Q: The target is a phage baseplate protein from Spartinivicinus ruber, or possibly one domain of it: MTMQGVDRTTGKTLSGLTQLKSRLQQVLSTPIGARIKRRAFGSRVPDLLGRNVSPEAALKAQVYTLEALINPANGVLDFQCQVCRVTVNSDHTGFAIYLQGLWQDQLITLEFAL

The starting binder, an antibody Fv, is our first template: VH: EVQLVESGGGLVQPGGSLRLSCAASGFTVSSSQMHWVRQAPGKGLEWVGWIRPSGGKTDYADSVKGRFTISADTSKNTAYLQMNSLRAEDTAVYYCARLGMYFDYWGQGTLVTVSS VL: DIQMTQSPSSLSASVGDRVTITCRASQDIGKVLAWYQQKPGKAPKLLIYSADKLQSGVPSRFSGSGSGTDFTLTISSLQPEDFATYYCQQMLLAPFTFGQGTKVEIK

This is the structural model for those sequences.
Amino acid sequence: MTMQGVDRTTGKTLSGLTQLKSRLQQVLSTPIGARIKRRAFGSRVPDLLGRNVSPEAALKAQVYTLEALINPANGVLDFQCQVCRVTVNSDHTGFAIYLQGLWQDQLITLEFAL
Amino acid sequence: EVQLVESGGGLVQPGGSLRLSCAASGFTVSSSQMHWVRQAPGKGLEWVGWIRPSGGKTDYADSVKGRFTISADTSKNTAYLQMNSLRAEDTAVYYCARLGMYFDYWGQGTLVTVSS
Amino acid sequence: DIQMTQSPSSLSASVGDRVTITCRASQDIGKVLAWYQQKPGKAPKLLIYSADKLQSGVPSRFSGSGSGTDFTLTISSLQPEDFATYYCQQMLLAPFTFGQGTKVEIK
Repeated sequence: MTMQGVDRTTGKTLSGLTQLKSRLQQVLSTPIGARIKRRAFGSRVPDLLGRNVSPEAALKAQVYTLEALINPANGVLDFQCQVCRVTVNSDHTGFAIYLQGLWQDQLITLEFAL
Repeated sequence: EVQLVESGGGLVQPGGSLRLSCAASGFTVSSSQMHWVRQAPGKGLEWVGWIRPSGGKTDYADSVKGRFTISADTSKNTAYLQMNSLRAEDTAVYYCARLGMYFDYWGQGTLVTVSS
Repeated sequence: DIQMTQSPSSLSASVGDRVTITCRASQDIGKVLAWYQQKPGKAPKLLIYSADKLQSGVPSRFSGSGSGTDFTLTISSLQPEDFATYYCQQMLLAPFTFGQGTKVEIK
């Protein structure tokens, strides 16, 4: 049995995951229509942000997150979401977004704060 | 109410086979991720593998790959762990768990003893 | 694979003590980490998810912290029912590996 630190495959996957997370962060935090040259890019999640957001808004954010994940304009169809959960963050100003699914045939978890 | 009940554990000889069952209620196995985790007596937890029956995806820890197979029967709302070519080091309590955000629902476990 | 290393392997503490258990990941896992409590003969119970979020029904004396590779579970005032083994687990990338566990004994 090999007791090496990071094997090359794991290191390569983690590097790609960082890039995927960056892409998804941009999608989820960008209002649709905000990019002049890519008006279909983004999500409706920012429409729900504000002071004292509610658990009801978190359910809507969950729907809007899933909507954004299937939008081809966002360039994130390489991630096949299987679990999407959204909760209100601790200061009630935004959301904690939990995504789990398949990326390059590997099961991964991504977490975002908006 | 989500519940998971493992069964099928017992005593088996090295080289033998055993099939474990994980009967689920309170949710649908076909649209869920079902995971197996084992714990050797007096030892820590070891993730074994998973299935998502929708789409037929499975994966396994290296320690069991090629010997264990996870499957599901959606009509019975049950996941299975088929264990072949069993070794003494496979002796453990086997838990099934459903993945929500993290493993928040576990069964009670079923003991598998691999011994001559 | 991402290895998870816990420290200490065991500890003894008195009721009312502040207890700290650490977990180190071999790779940056962000905050994608859970803590579990396991009592003898029972299945593990989720305590902390996403490194620092308390699972419903878990007493507020439990807390988690950390990001990246270094994580901590704290019990602010140890109670007799906290005698158990505690495990961390990374959930960033399968296989979803566990730490080796920390046994907490009340003395």

Where do they meet?

A: The VH loops face target strand residues Q82, R85, Y98, Q100 and L107. VL CDR3 runs along L107 to T109 and reaches helical L14 and L17. Numbering is sequential along each chain, and residues without a VH or VL label are the target's. Every structure and binding effect here is computed, not measured.

Q: One variant swaps H to Y at VH 35, G to S at VH 100 and L to F at VL 92. The histidine grazes L107, the glycine grazes R85, and the leucine rests on L14 and L17. Is predicted binding diminished?

A: Yes, diminished. The serine hydrogen-bonds to R85, the phenylalanine trades L14 for L110, and the tyrosine still only grazes L107. These contacts don't explain the decline.

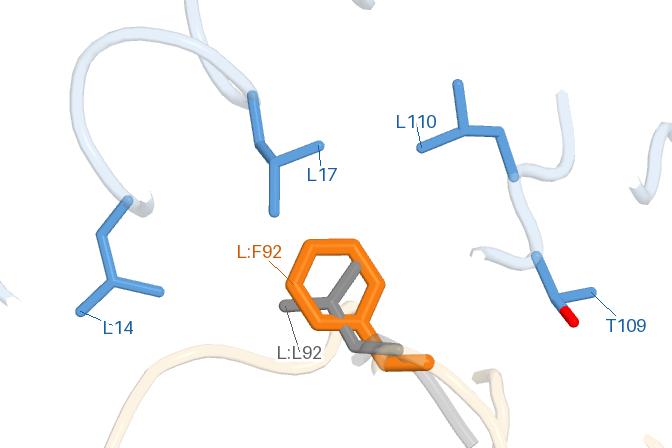
VL L to F at 92 near L14, L17 and L110, with old side chains gray, new ones orange and target residues blue. In every panel, a dashed line is a polar contact in that particular model; the discussion ignores those that don't recur across predictions.

Q: Take L to F at VL 92 again, with K to F at VL 53, which has no steady contact, and L to I at VL 93, which touches T13 and Q106. Is the binder likely stickier?

A: No, likely about unchanged. VL F92 covers L14, L17 and L110, VL I93 shifts to L17 and I108, and VL F53 only brushes A96. One greasy fit seems to replace another.

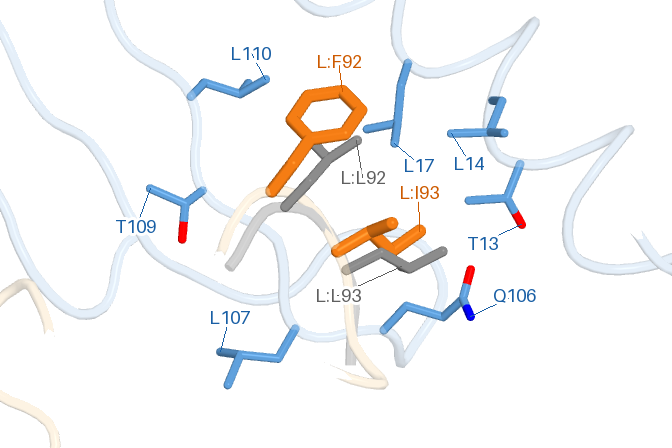
VL L to F at 92 and L to I at 93, near L14, L17 and L110.

Q: Consider Q to K at VH 33, L to K at VL 92 and A to P at VL 94. The glutamine hydrogen-bonds to Q82 and Q100, while the VL residues pair backbones with T109 and L107. Improvement or liability?

A: A large predicted liability, with no reliable docking. Proline lacks a backbone NH and may spoil the pairing, though either lysine could share the blame.

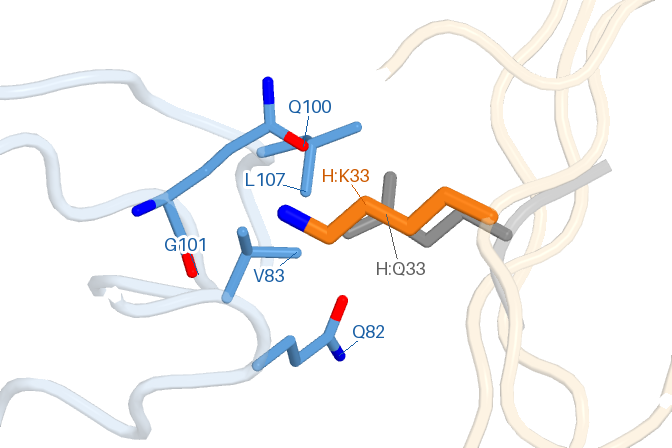
VH Q to K at 33, overlaid on the earlier pose near Q82, Q100 and L107.

Q: Now Y to K at VH 102 and S to F at VL 50. Both original residues hydrogen-bond to E111, and the tyrosine also lies against Y98. Is predicted binding diminished?

A: Yes, greatly, and the placement is again uncertain. Losing both hydroxyls and a ring contact while adding bulk at VL 50 may be too much.

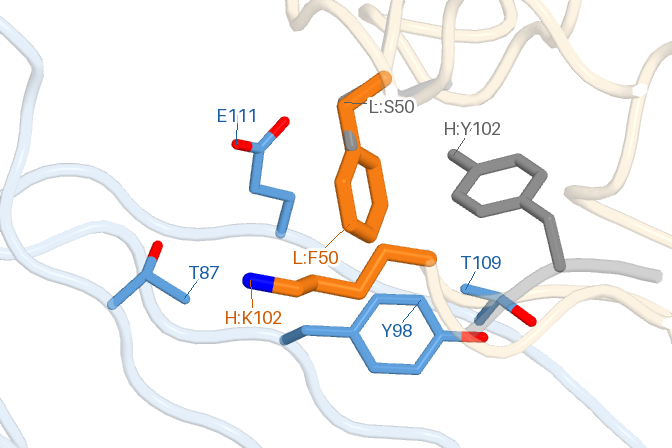
VL S to F at 50 and VH Y to K at 102, near Y98 and E111.

Q: What about Q to H at VL 27, which touches V6 and L14, and A to T at VL 94, which holds L107 by its backbone? Likely stickier?

A: Yes, likely stickier, and this becomes the template. The histidine sits on T10 and L14. The threonine keeps the pairing, packs against L107 and adds a backbone hydrogen bond to Q106, plausibly securing the strand edge.

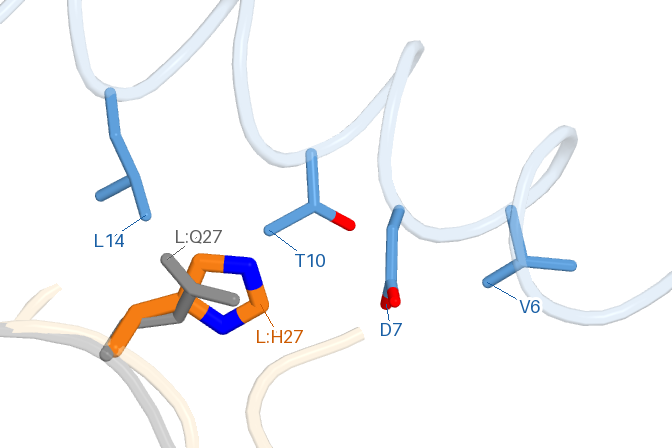
VL Q to H at 27 near V6, T10 and L14.

Q: Next come Q to Y at VH 33, S to G at VL 50 and M to Q at VL 91. The old residues hydrogen-bond to Q82 and Q100, to E111, and by backbone to T109, respectively. Improvement or liability?

A: Neither; it's predicted to be roughly neutral. The tyrosine spreads over Q82, Q100, L102 and L107, perhaps offsetting lost hydrogen bonds. The glycine loses E111, and the T109 bond survives.

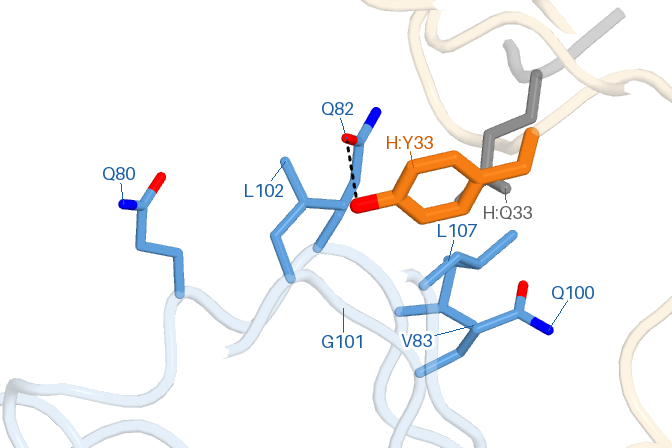
VH Q to Y at 33 among Q82, Q100, L102 and L107.

Q: Take W to S at VH 50, M to F at VH 101 and F to I at VL 96. The tryptophan covers L102 and L107, the methionine R85 and Y98, and the phenylalanine L107. Is predicted binding diminished?

A: Yes, greatly. VH F101 keeps those neighbors and adds V83, but the two smaller residues lose contact. Uncovering the target's leucines probably outweighs new salt bridges to D105.

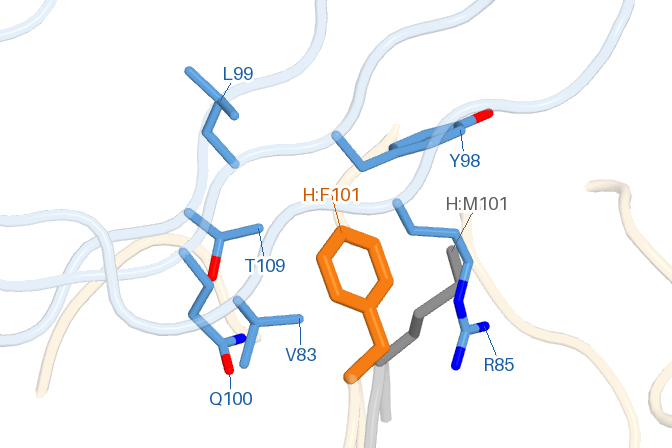
VH M to F at 101 near V83, R85 and Y98.

Q: Suppose M goes to P at VH 101, which lies on R85 and Y98, and T to P at VL 94, which bonds to Q106 and L107. Likely stickier?

A: No, likely far less sticky. VH P101 stops packing against Y98, and VL P94 loses both hydrogen bonds, again suggesting that proline suits this strand edge poorly.

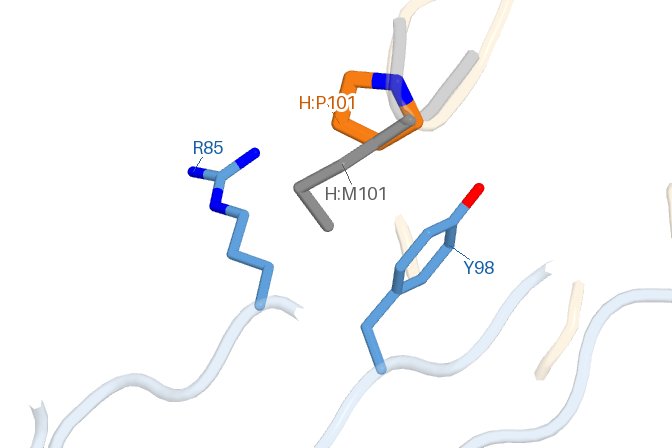
VH M to P at 101 beside R85 and Y98.

Q: Another combines Y to D at VH 102, V to I at VL 32 and F to L at VL 96. The tyrosine meets Y98 and E111, the valine T109 and E111, and the phenylalanine L107. Improvement or liability?

A: A predicted liability. The aspartate and leucine lose contact, and the isoleucine keeps only T109. Two rings are gone, and an acid may be unwelcome near E111.

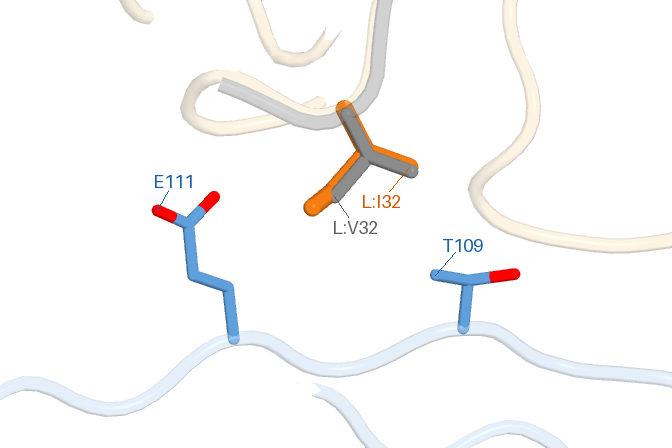
VL V to I at 32 beside T109 and E111.

Q: With M to A at VL 91, whose backbone bonds to T109, and F to V at VL 96, against L107, is predicted binding diminished?

A: Yes, greatly. The backbone bond remains, but valine doesn't reach L107. Shrinking both side chains may leave the loop poorly supported.

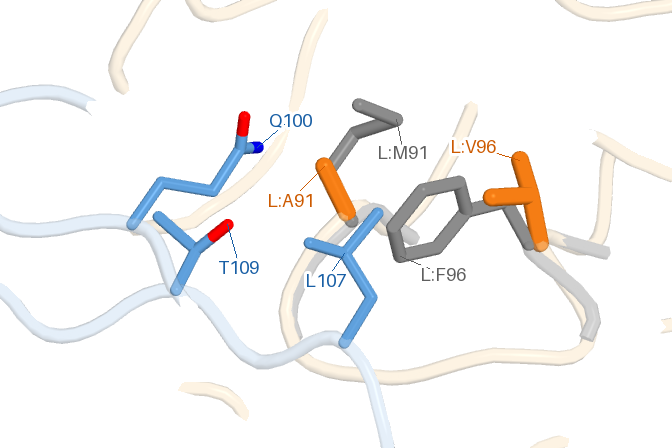
VL M to A at 91 and F to V at 96, near L107 and T109.

Q: Consider S to R at VH 30, M to P at VH 101 and F to Y at VL 96. The serine has no steady partner, the methionine touches R85 and Y98, and the phenylalanine L107. Likely stickier?

A: No, likely less sticky. The arginine finds no partner, the proline keeps R85 and Y98, and the tyrosine keeps L107 while bonding to Q100. The contacts reveal no clear cause.

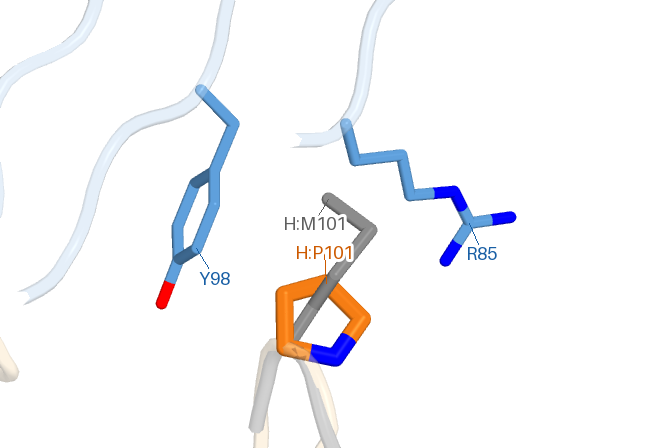
VH M to P at 101 near R85 and Y98.

Q: Now Q to N at VH 33, R to L at VH 52 and V to L at VL 32. The glutamine bonds to Q82 and Q100, the arginine leans on Q82, and the valine on T109 and E111. Improvement or liability?

A: Neither; predicted binding is about level. Both leucines keep the packing. The shorter asparagine loses the hydrogen bonds, so these seem dispensable, or offset by new bonds to D105 and E111.

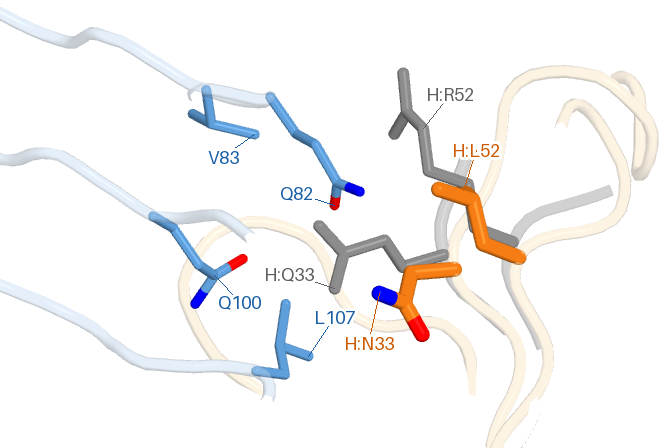
VH Q to N at 33 and R to L at 52, near Q82, Q100 and L107.

Q: Take R to K at VH 52, V to P at VL 32 and L to R at VL 92, which touch Q82, T109 and E111, and L14 and L17, respectively. Is predicted binding diminished?

A: No, it is enhanced, giving a new template. The lysine and proline keep their positions' contacts. The arginine gives up L14 but keeps L17, adds a bond to T109's backbone and forms a salt bridge with E111. That reach may help, though the earlier lysine variant shows that charge here is no guarantee.

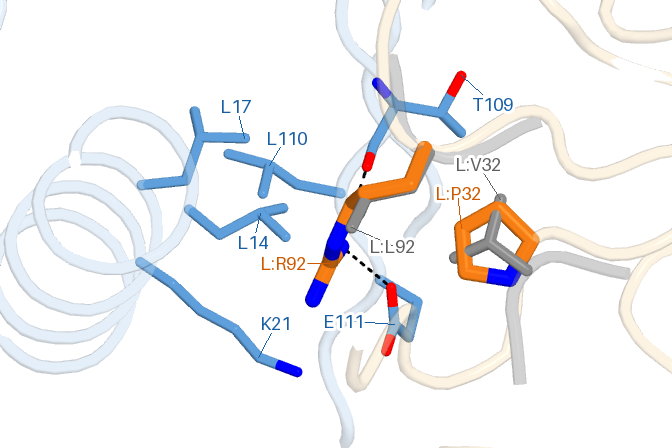
VL L to R at 92 and V to P at 32, near L17, T109 and E111.

Q: What about G to S at VH 100, S to H at VL 50 and K to Y at VL 53? In this template the glycine skims V83 and Q100, and the others skim Y98. Likely stickier?

A: Yes, likely stickier, and all three carry forward. Both new rings pack against Y98, the tyrosine also hydrogen-bonding to it, and the serine bonds to R85. Since that serine also appeared in a poorer variant, the rings seem the likelier cause.

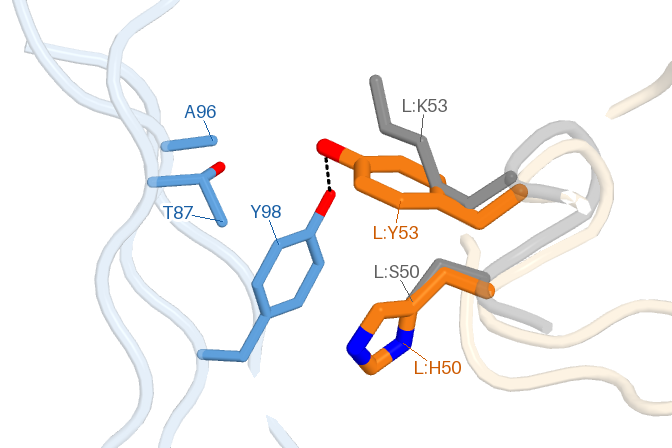
VL K to Y at 53 and S to H at 50, near T87, A96 and Y98.

Q: Next, in VL, K to R at 31, P to L at 32 and Y to N at 53. The old residues hold E111, T109 and Y98, respectively. Improvement or liability?

A: A predicted liability. The arginine keeps only a backbone bond to E111, and the leucine touches T109 and E111. The asparagine loses Y98 altogether, perhaps the main cost.

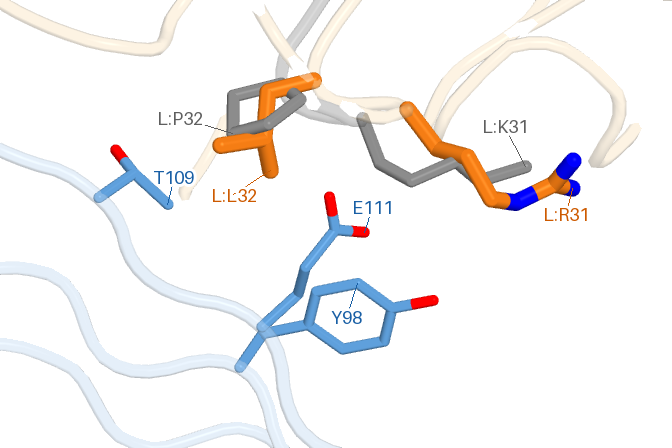
VL P to L at 32 and K to R at 31, near T109 and E111.

Q: Consider L to F at VH 99, S to G at VH 100 and T to H at VL 94. The leucine rests on Q100, the serine bonds to R85, and the threonine to Q106 and L107. Is predicted binding diminished?

A: Yes, diminished. The phenylalanine keeps Q100, and the glycine bonds to R85 by backbone. The histidine still pairs with L107 but loses threonine's extra bonds. VL Y53 also stops packing on Y98, so small losses may add up.

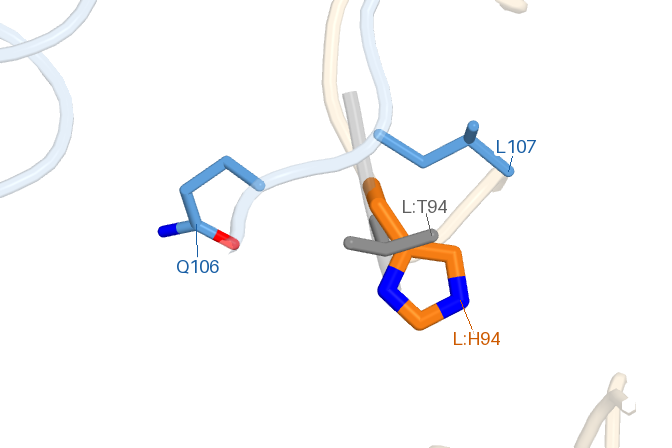
VL T to H at 94 beside Q106 and L107.

Q: Suppose M goes to D at VH 101, which now spans V83, R85 and Y98 to Q100, and M to I at VL 91, backbone-bonded to T109. Likely stickier?

A: No, likely less sticky. The T109 bond persists and the aspartate forms a salt bridge with R85, but this apparently cannot repay methionine's broad packing.

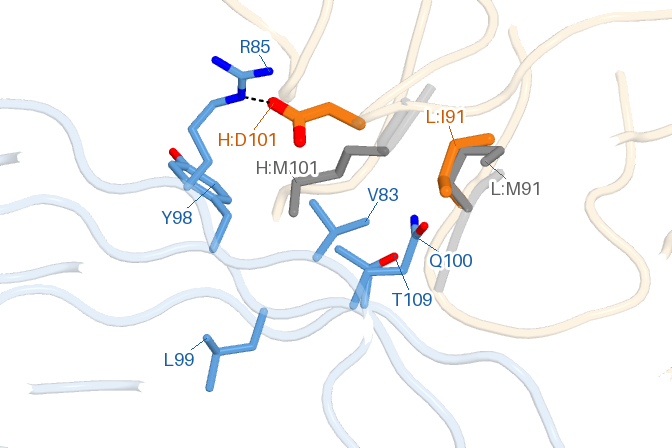
VH M to D at 101 and VL M to I at 91, near R85, Y98 and T109.

Q: In VL, take P to V at 32, against T109, and T to E at 94, bonded to Q106 and L107. Improvement or liability?

A: Neither; it's predicted to be about neutral. The valine keeps T109. The glutamate loses the backbone pairing but packs against Q106 and bonds to L107's backbone through its side chain, which may compensate.

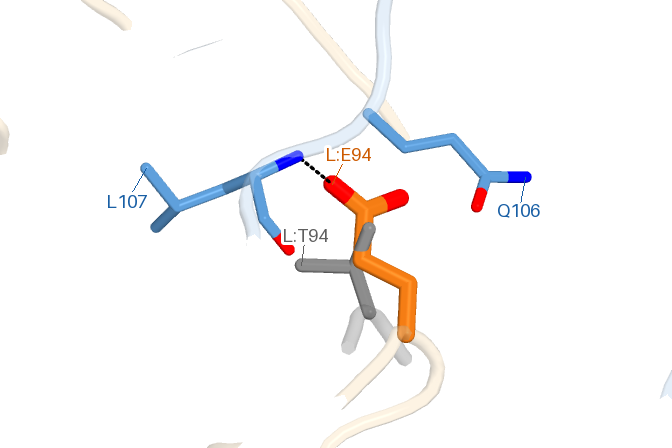
VL T to E at 94 beside Q106 and L107.

Q: Which design is best overall?

A: The template with VH K52 and S100 and VL H27, P32, H50, Y53, R92 and T94. It is predicted to bind far better than the start, with a confidently modelled interface: VH: EVQLVESGGGLVQPGGSLRLSCAASGFTVSSSQMHWVRQAPGKGLEWVGWIKPSGGKTDYADSVKGRFTISADTSKNTAYLQMNSLRAEDTAVYYCARLSMYFDYWGQGTLVTVSS VL: DIQMTQSPSSLSASVGDRVTITCRASHDIGKPLAWYQQKPGKAPKLLIYHADYLQSGVPSRFSGSGSGTDFTLTISSLQPEDFATYYCQQMRLTPFTFGQGTKVEIK

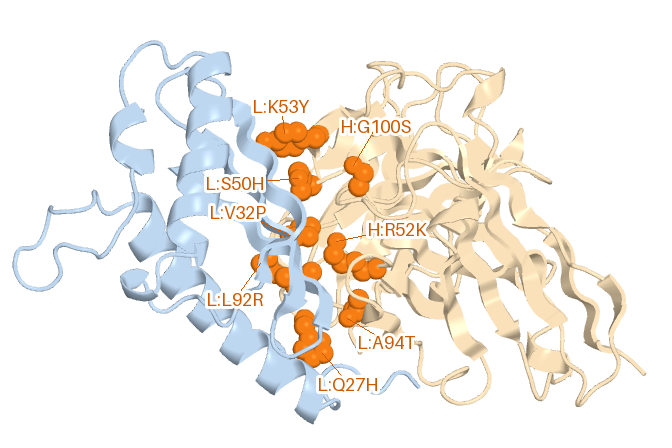
The final complex, target pale blue and binder pale orange, with changed side chains as orange spheres.

Q: What does this target want from a binder?

A: The predictions favor VL CDR3 bonded along L107 to T109, with threonine or glutamate at VL 94 and arginine at VL 92 reaching E111. They favor large rings at VH 50 and VL 96 over L107, methionine at VH 101 across the strands, and rings at VL 50 and 53 against Y98. VH 33, VH 52 and VL 32 look more tolerant.

They disfavor proline at VL 94, proline or aspartate at VH 101, charged replacements for VH Y102, and smaller side chains over L107. Every swap came with others, so each preference remains an inference.